The target is a bacterial polymerase beta nucleotidyltransferase domain-containing protein.

Target sequence: MNKIIYLISTHINIFELFTEVYIFGSIVKNSEFPNDIDLLLVYEEYTKEIENEKNIIDEFLATLFKLEIDITLLSEKELMQTNFLEKISFNYQKLK

Starting nanobody, numbered sequentially along its chain: QVQLQESGGGLVQAGGSLRLSCAASGSSLSTAVAGWYRQAPGKQREFVAISAISQIKSAGSVKGRFTISRDNAKNTVYLQMNSLEPEDTAVYYCNVARNFRSYWGQGTQVTVSA

In silico complex, binder last:
Amino acid sequence: MNKIIYLISTHINIFELFTEVYIFGSIVKNSEFPNDIDLLLVYEEYTKEIENEKNIIDEFLATLFKLEIDITLLSEKELMQTNFLEKISFNYQKLK
Amino acid sequence: QVQLQESGGGLVQAGGSLRLSCAASGSSLSTAVAGWYRQAPGKQREFVAISAISQIKSAGSVKGRFTISRDNAKNTVYLQMNSLEPEDTAVYYCNVARNFRSYWGQGTQVTVSA
């Protein structure tokens, strides 16, 4: 298991307000030399709590890893409407 | 090497309070994420609270009752637990994470009696 994916999975419950979490980008395509960590966090309703949780997740990951952290937020509705997962050619790993 | 020493656990009646401490050595908490996790018998370890560099969060199950704090000068992280319930009975673990590493303490038992 990729060490970055392992460490995020060990702490996956920090993402409790998000219904789905995906990792994609270079870490999934080329785990040997990742340049950044790309995450998709899916929520049901956008709230101040979602915003706050995204910010602490961003700090947590930036502190845990010395890589650029790119977080994309989509509602469940937006995830379906944009076909985001198809647009990244299903090159992702679902973490929850 | 990073070493974590938890303290402050024990037996307490429902409605009571406890404060857990986790003293870190071998790494400065000012550059790390610190957290508390717990594991009840027969259950998986679960998130309780996290202190990032500038922000904190408690798990939904303990929100309003448990608060994490840190004292970077003492290199120590705390968990203030109020309004304790029997369901909070677990071994509580300190966690410190930075630079692709995550360190865990030995755990401290908290037992909440009805």
């Amino acid at each position: 298991m990729n060490k970055i994916i392992y460490l995020i999975s060990t702490h996956i419950n920090i993402f409790e307000l998000f219904t789905e979490v995906y990792i994609f980008g270079s870490i999934v395509k080329n785990s040997e030399f990742p340049n950044d960590i790309d995450l998709l966090l899916v929520y049901e309703e956008y709230t101040k709590e979602i915003e706050n949780e995204k910010n602490i997740i961003d700090e947590f990951l930036a502190t845990l890893f010395k890589l650029e952290i790119d977080i994309t937020l989509l509602s469940e509705k937006e995830l379906m409407q944009t076909n985001f997962l198809e647009k990244i050619s299903f090159n992702y790993q679902k973490l929850k | 090497q990073v070493q974590l020493q938890e303290s402050g656990g024990g037996l307490v009646q429902a409605g009571g309070s406890l404060r857990l401490s986790c003293a870190a050595s071998g790494s400065s908490l000012s550059t790390a994420v610190a957290g508390w996790y717990r594991q009840a018998p027969g259950k998986q370890r679960e998130f309780v609270a996290i202190s990032a560099i500038s922000q904190i969060k408690s798990a939904g199950s303990v929100k309003g009752r448990f608060t994490i704090s840190r004292d970077n000068a003492k290199n120590t992280v705390y968990l203030q637990m109020n309004s304790l319930e029997p369901e909070d009975t677990a071994v509580y673990y300190c966690n410190v994470a930075r630079n692709f590493r995550s360190y865990w303490g030995q755990g401290t038992q908290v037992t909440v009696s009805a």

All structures and effects on binding described here are computed by a model, not measured.

## Trial 1: A59N/F100I

What does A59N/F100I do, when binder Ala59 only grazes target Glu16, while Phe100 in CDR3 rests against target Ile4, Phe65 and Leu67? Predicted affinity is far lower than for the starting design, our template, and the complex cannot be modelled reliably. Isoleucine may fit the aromatic ring's site poorly, but either mutation could be responsible.

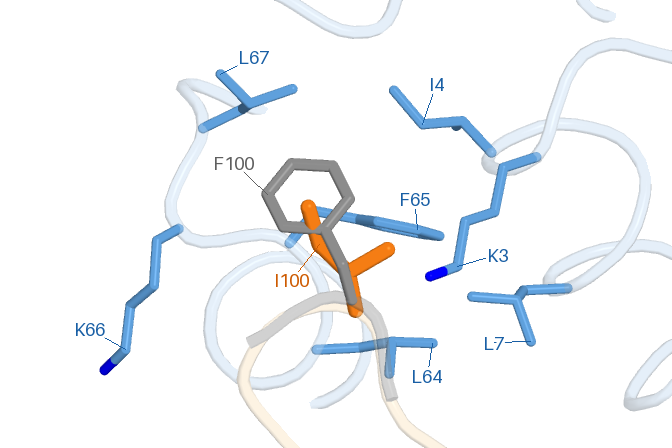
F100I near target Ile4, Phe65 and Leu67, with the old side chain gray, the new one orange and target residues blue. Throughout, dashed lines are the polar contacts of just the one model drawn; the text counts only contacts that most of the models share.

## Trial 2: A52F/A59S

In CDR2, Ala52 touches target Glu59 and Ala59 skims target Glu16, so how does A52F/A59S fare? It is predicted to weaken binding, and its placement is uncertain. Crowding by the new ring is one possible cause.

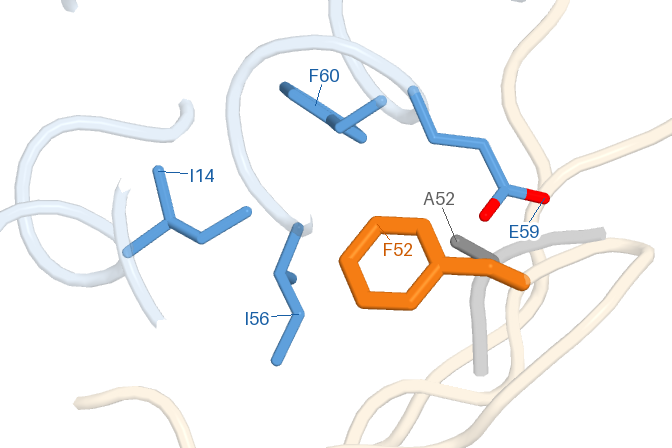
A52F with target Ile56, Glu59 and Phe60.

## Trial 3: N99D/F100M

Asn99 makes backbone hydrogen bonds with target Thr63 and Leu64, next to Phe100's hydrophobic site. What follows from N99D/F100M? Predicted affinity hardly moves. Asp99 keeps those bonds, which need no particular side chain. Met100 retains target Ile4 and Phe65 and trades Leu67 for Lys3, apparently a fair exchange.

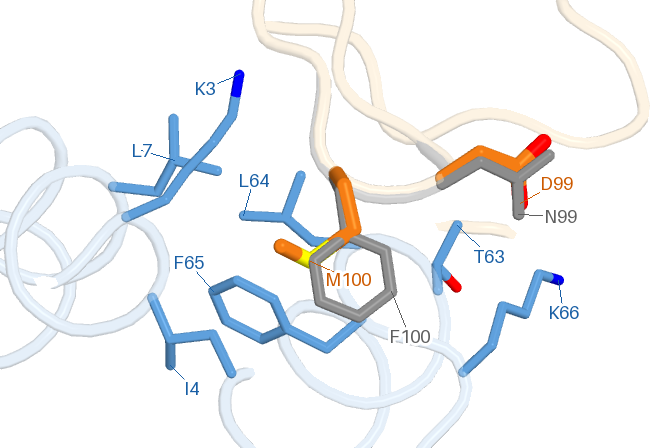
N99D/F100M with target Lys3, Ile4, Thr63, Leu64 and Phe65.

## Trial 4: F100K

Can lysine, in F100K, take over the ring's contacts with target Ile4, Phe65 and Leu67? The mutation is predicted to diminish binding sharply, leaving no dependable structure. A positive charge probably suits neither these hydrophobic residues nor nearby target Lys3.

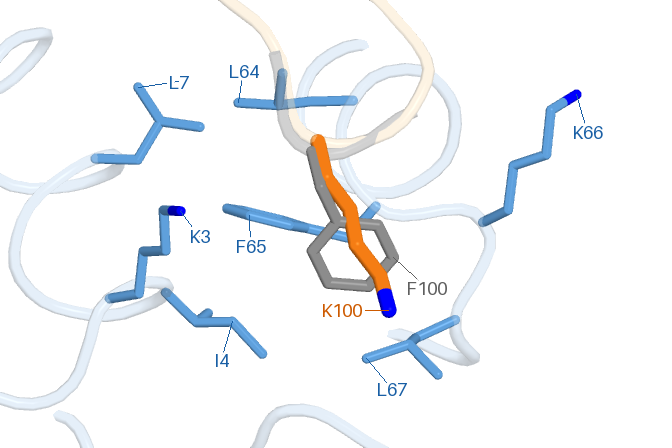
F100K with target Lys3, Ile4, Phe65 and Leu67.

## Trial 5: S58G/F100Y

What if S58G/F100Y trims Ser58, at the fringe of target Glu16, and adds a hydroxyl to the ring beside target Ile4, Phe65 and Leu67? The variant is level with the template by the score. Gly58 stays peripheral. Tyr100 loses Leu67 but keeps the other two and hydrogen-bonds to Phe65's backbone, which may compensate.

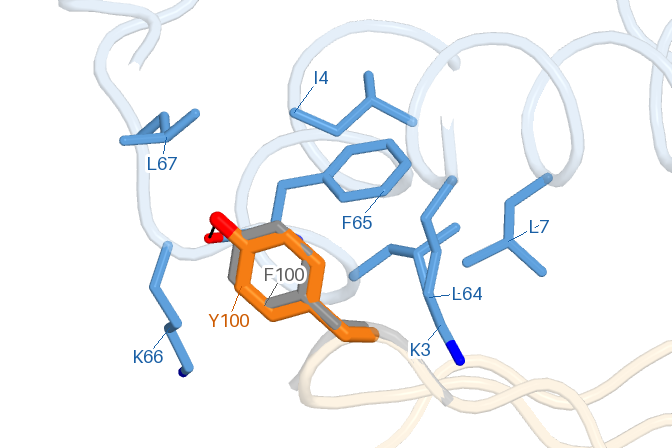
F100Y with target Ile4, Phe65 and Leu67.

## Trial 6: V33S

Val33 in CDR1 lies against target Phe60 and Thr63, so what comes of V33S? It is predicted to boost binding and becomes the template. Ser33 touches only Phe60. Fewer contacts do not explain the gain, though a smaller side chain may let the surfaces settle together.

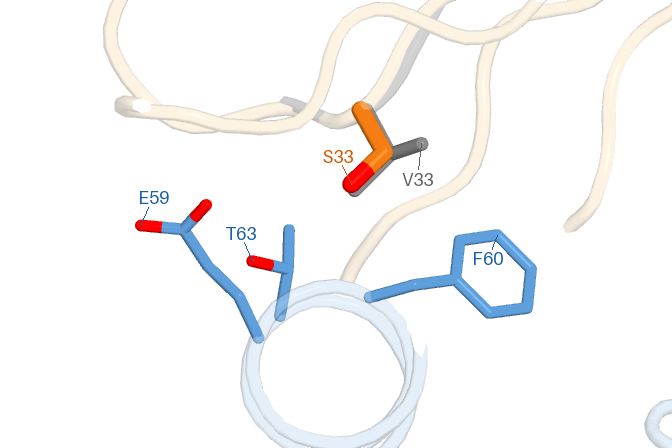
V33S with target Glu59, Phe60 and Thr63.

## Trial 7: S54R/F100M

Ser54 hydrogen-bonds to target Glu59, and Phe100 meets target Lys3, Ile4, Phe65 and Leu67. Does S54R/F100M shift the balance? Predicted affinity stays about the same. Arg54 keeps the backbone bond and forms a salt bridge with Glu59, while Met100 again gives up Leu67. An exposed salt bridge may be worth little more than the hydrogen bond it replaces.

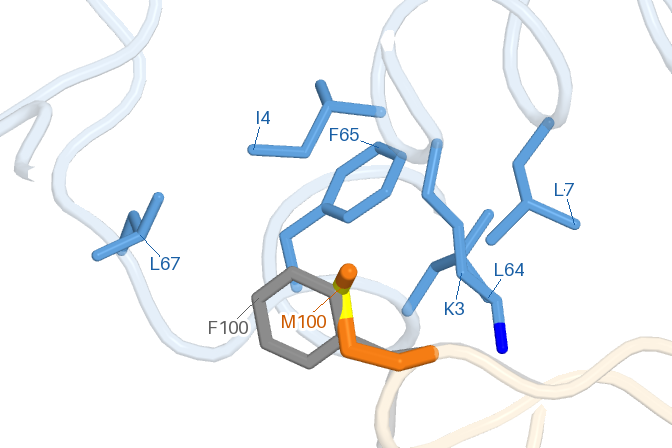
F100M with target Lys3, Ile4, Phe65 and Leu67.

## Trial 8: Q55N

How does Q55N, which shortens a binder side chain lying against target Asn55 and Ile56, affect things? Binding is expected to be essentially unchanged. The asparagine keeps target Ile56 and leaves target Asn55 to hydrogen-bond with Glu59, seemingly an even trade.

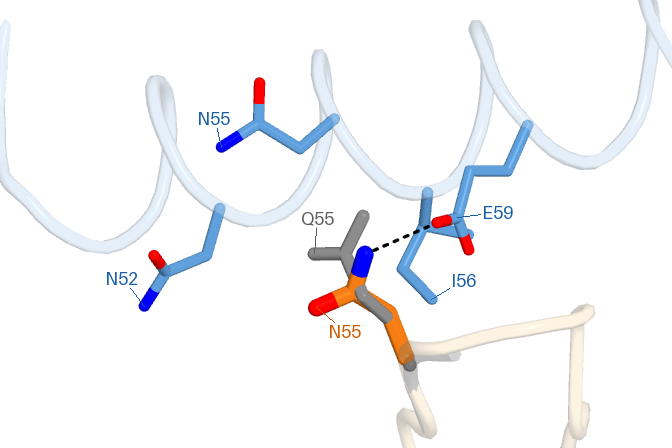
Q55N with target Asn55, Ile56 and Glu59.

## Trial 9: S58Y

Ser58 scarcely reaches target Glu16, so what does a large ring bring in S58Y? The variant is expected to be a much weaker binder. Tyr58 finds no new partner, while binder Arg45 loses its backbone bond to target Asn13 and Ile50 loses target Ile14. The bulk may disturb the binding surface indirectly.

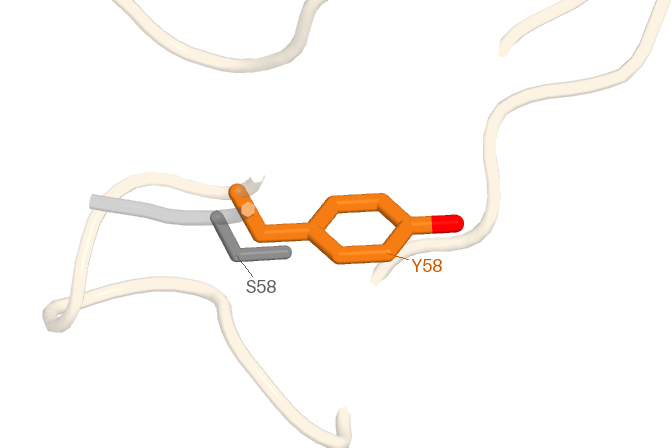
S58Y, with no target residue close enough to be drawn.

## Trial 10: A52K/S58R

What happens when A52K/S58R puts positive charges where Ala52 touches target Glu59 and Ser58 brushes target Glu16? Predicted affinity is far lower, and no trustworthy complex emerges. Despite the acidic neighbors, Lys52 may be partly buried, or Arg58 too bulky, as tyrosine seemed to be.

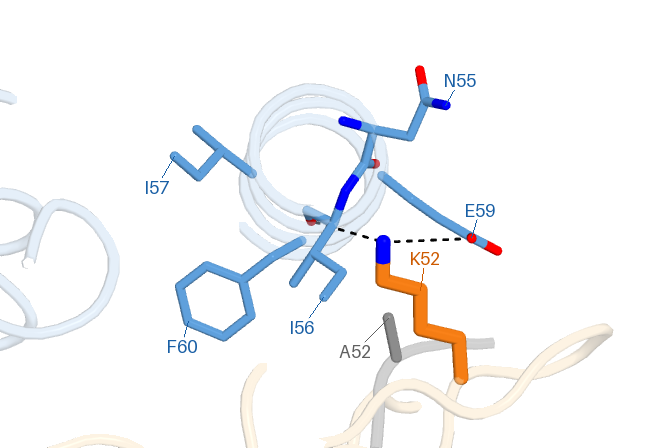
A52K with target Ile56, Glu59 and Phe60.

## Trial 11: I53L/R98A

Ile53 bonds through its backbone to target Glu59, and Arg98 in CDR3 makes only glancing contact with target Thr63 and Leu64. Where does I53L/R98A lead? It is predicted to strengthen binding, and both mutations enter the template. Leu53 keeps the bond and now also leans against Glu59, while Ala98 remains marginal. Closer packing or removal of a bulky charge could each account for the gain.

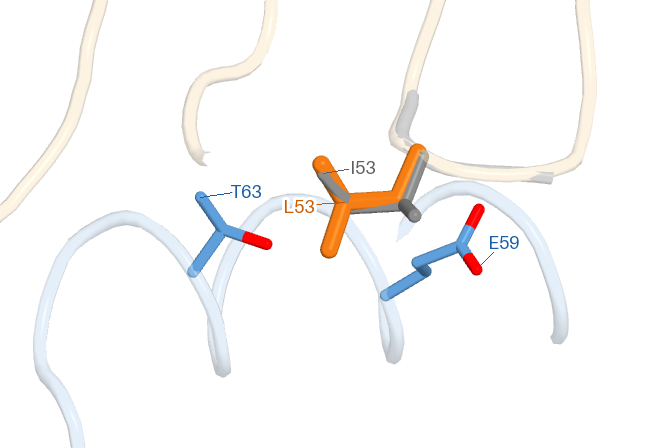
I53L with target Glu59 and Thr63.

## Trial 12: I50R/R101I

Ile50 contacts target Ile14 and Phe60, while Arg101 sits near the like charge of target Lys3. How does I50R/R101I turn out? It is far inferior by the score, with no reliable binding arrangement. The cost of burying Arg50 among hydrophobic residues plausibly outweighs any relief of repulsion, although neither mutation is tested alone.

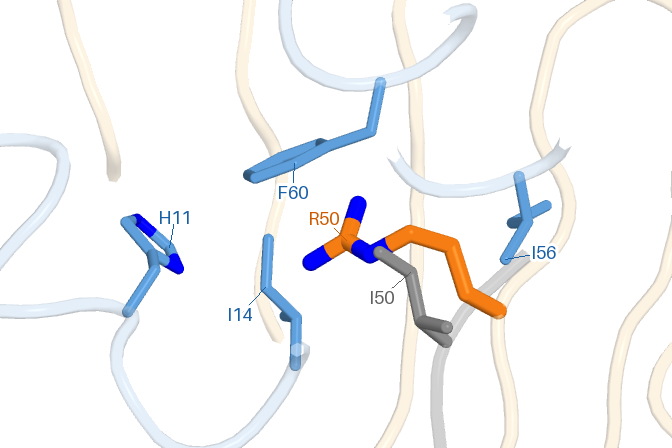
I50R with target Ile14, Ile56 and Phe60.

## Trial 13: F100M

What does F100M do by itself, replacing the ring against target Ile4, Phe65 and Leu67? Predicted affinity holds steady. Met100 loses Leu67, rests against target Lys3 and preserves the backbone bonds to Lys3 and Leu64. A flexible hydrophobic chain seems able to stand in for the ring.

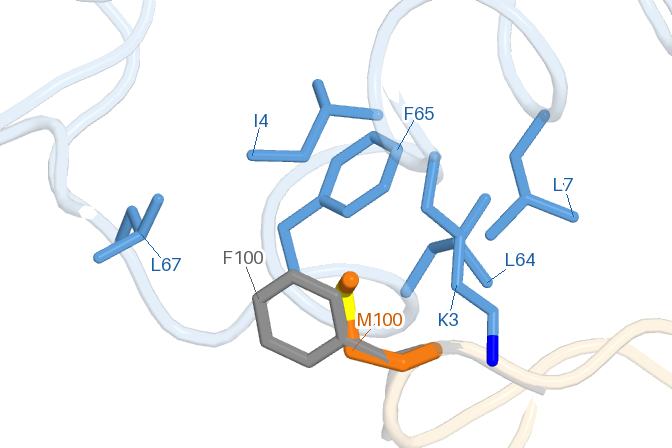
F100M with target Lys3, Ile4, Leu64, Phe65 and Leu67.

## Trial 14: Q55N

Binder Gln55 now hydrogen-bonds to target Asn55 and Glu59 and touches target Ile56. Does Q55N behave differently in this setting? Again, no real change in binding is predicted. The shorter amide lets go of target Asn55 but adds a side-chain bond to Glu59, probably offsetting the loss.

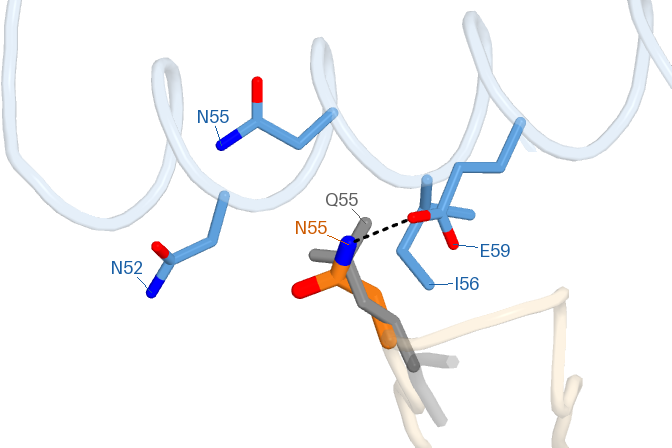
Q55N with target Asn55, Ile56 and Glu59.

## Trial 15: F100S/S102T

With Phe100 in its hydrophobic site and Ser102 hydrogen-bonded to target His11, what results from F100S/S102T? The pair is predicted to diminish binding. Ser100 keeps its backbone bonds but loses target Ile4, Phe65 and Leu67. Thr102 touches His11 without the hydrogen bond, and binder Trp104 loses His11. Backbone bonds alone seem insufficient, though both mutations may contribute.

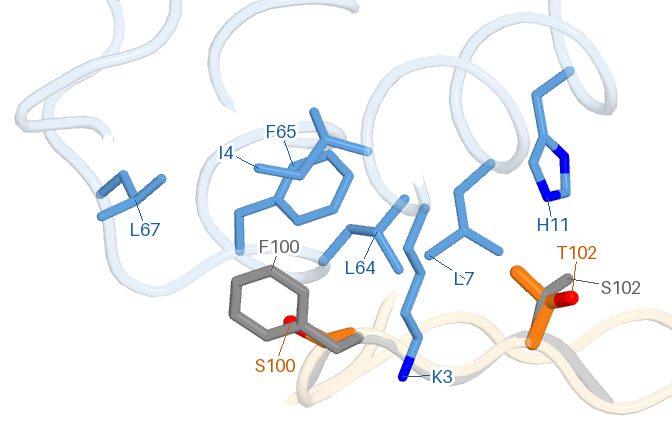
F100S/S102T with target Ile4, His11, Phe65 and Leu67.

## Trial 16: A52L

Ala52 touches only target Glu59, so what does the larger side chain of A52L do? This variant is expected to be a stronger binder and takes over as the template. Leu52 reaches target Ile56 and Phe60 as well as Glu59. Filling that hydrophobic space likely outweighs the contacts lost nearby, such as binder Ile50's with target Ile14.

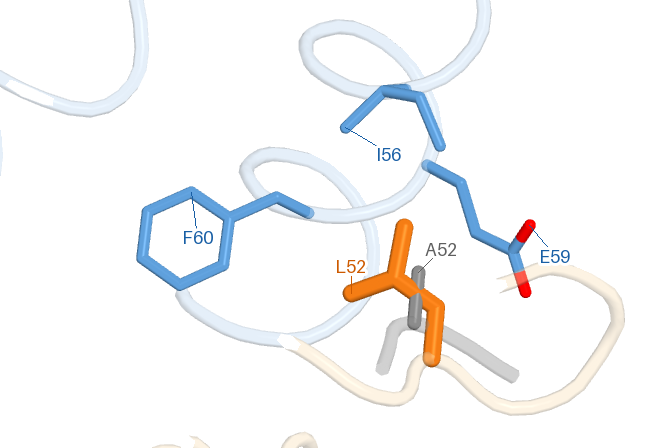
A52L with target Ile56, Glu59 and Phe60.

## Trial 17: I56Q

Binder Ile56 lies just within reach of the target's own Ile56. Does the polar mutation I56Q matter? The two designs are comparable by the score. Gln56 is equally remote, so the position probably contributes little.

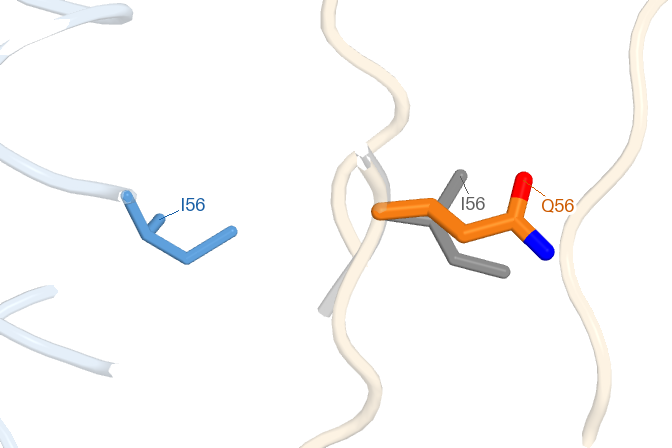
Binder mutation I56Q with target Ile56.

## Trial 18: K57R/A98P

Lys57 forms salt bridges with target Glu16 and Glu53, while Ala98 hovers near target Thr63 and Leu64. What is the effect of K57R/A98P? It is predicted to weaken binding greatly, and the complex is uncertain. Proline may distort the stretch of CDR3 that pairs with the target's backbone, or arginine may fit poorly between the glutamates.

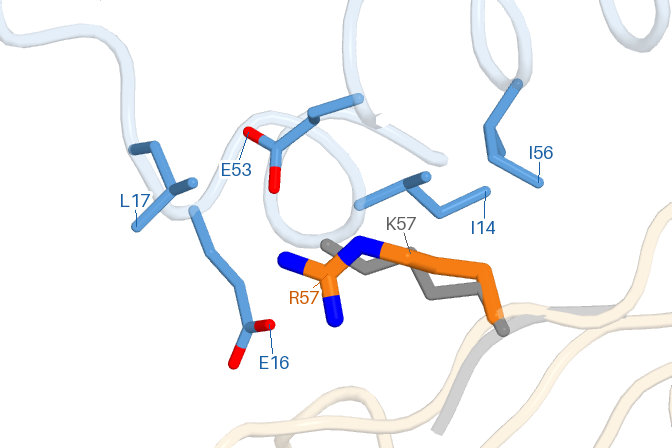
K57R, laid onto the earlier design's pose, with target Glu16, Glu53 and Ile56.

## Trial 19: L52F

Leu52 nestles against target Ile56, Glu59 and Phe60, so how does the ring of L52F compare? Predicted affinity is much lower. Phe52 touches the same residues, but binder Leu53 and Ser54 lose their backbone bonds to Glu59, and Phe47 loses target Ile14. The ring probably pushes CDR2 away, consistent with the earlier A52F/A59S result.

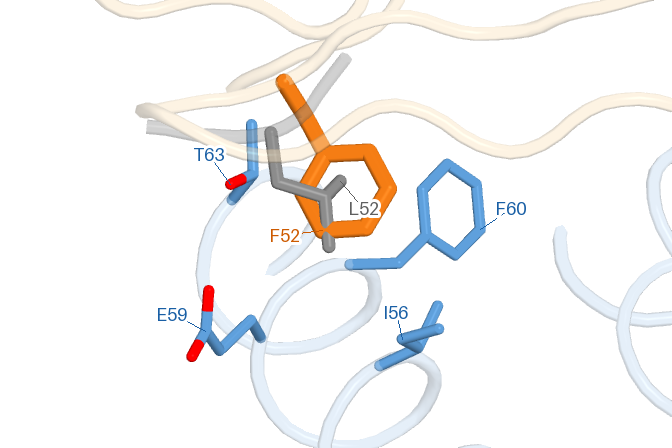
L52F with target Ile56, Glu59 and Phe60.

## What the predictions favor

The best design carries V33S/A52L/I53L/R98A. Its interface is modelled with confidence, and its predicted affinity is far higher than the starting design's.

Final sequence: QVQLQESGGGLVQAGGSLRLSCAASGSSLSTASAGWYRQAPGKQREFVAISLLSQIKSAGSVKGRFTISRDNAKNTVYLQMNSLEPEDTAVYYCNVAANFRSYWGQGTQVTVSA

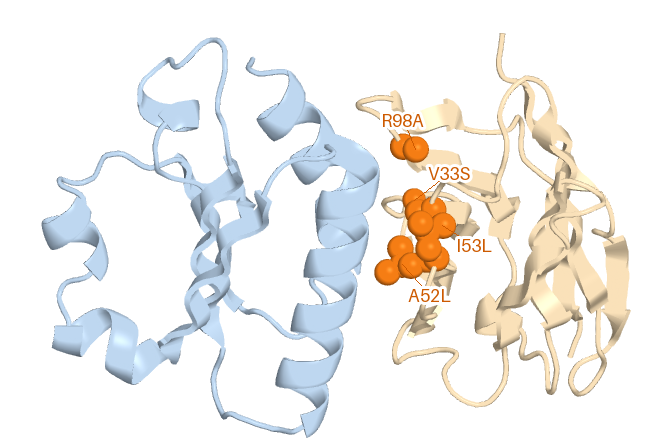
The final complex, with the target pale blue, the binder pale orange and side chains that differ from the start as orange spheres.

The predictions favor hydrophobic side chains of the proper size at two sites. Binder position 100 suits phenylalanine, methionine or tyrosine against target Ile4 and Phe65. Position 52 suits leucine against target Ile56 and Phe60, with Ile50 alongside. Serine is preferred to valine at 33, and Leu53 and Ala98 are favored as a pair.

Polar contacts surround these sites. The final design keeps backbone bonds from binder Asn99 and Phe100 to target Thr63 and Leu64, and from Leu53 and Ser54 to target Glu59. Binder Lys57 bridges target Glu16 and Glu53, while Tyr37 and Ser102 hydrogen-bond to target His11. Binder positions 54, 55, 56 and 99 tolerate the substitutions tried.

The predictions argue against lysine at 100 and against large rings at 52 or 58. With less certainty, since they appear only in pairs, they also discourage positive charges at 50 or 52, serine or isoleucine at 100, and proline at 98.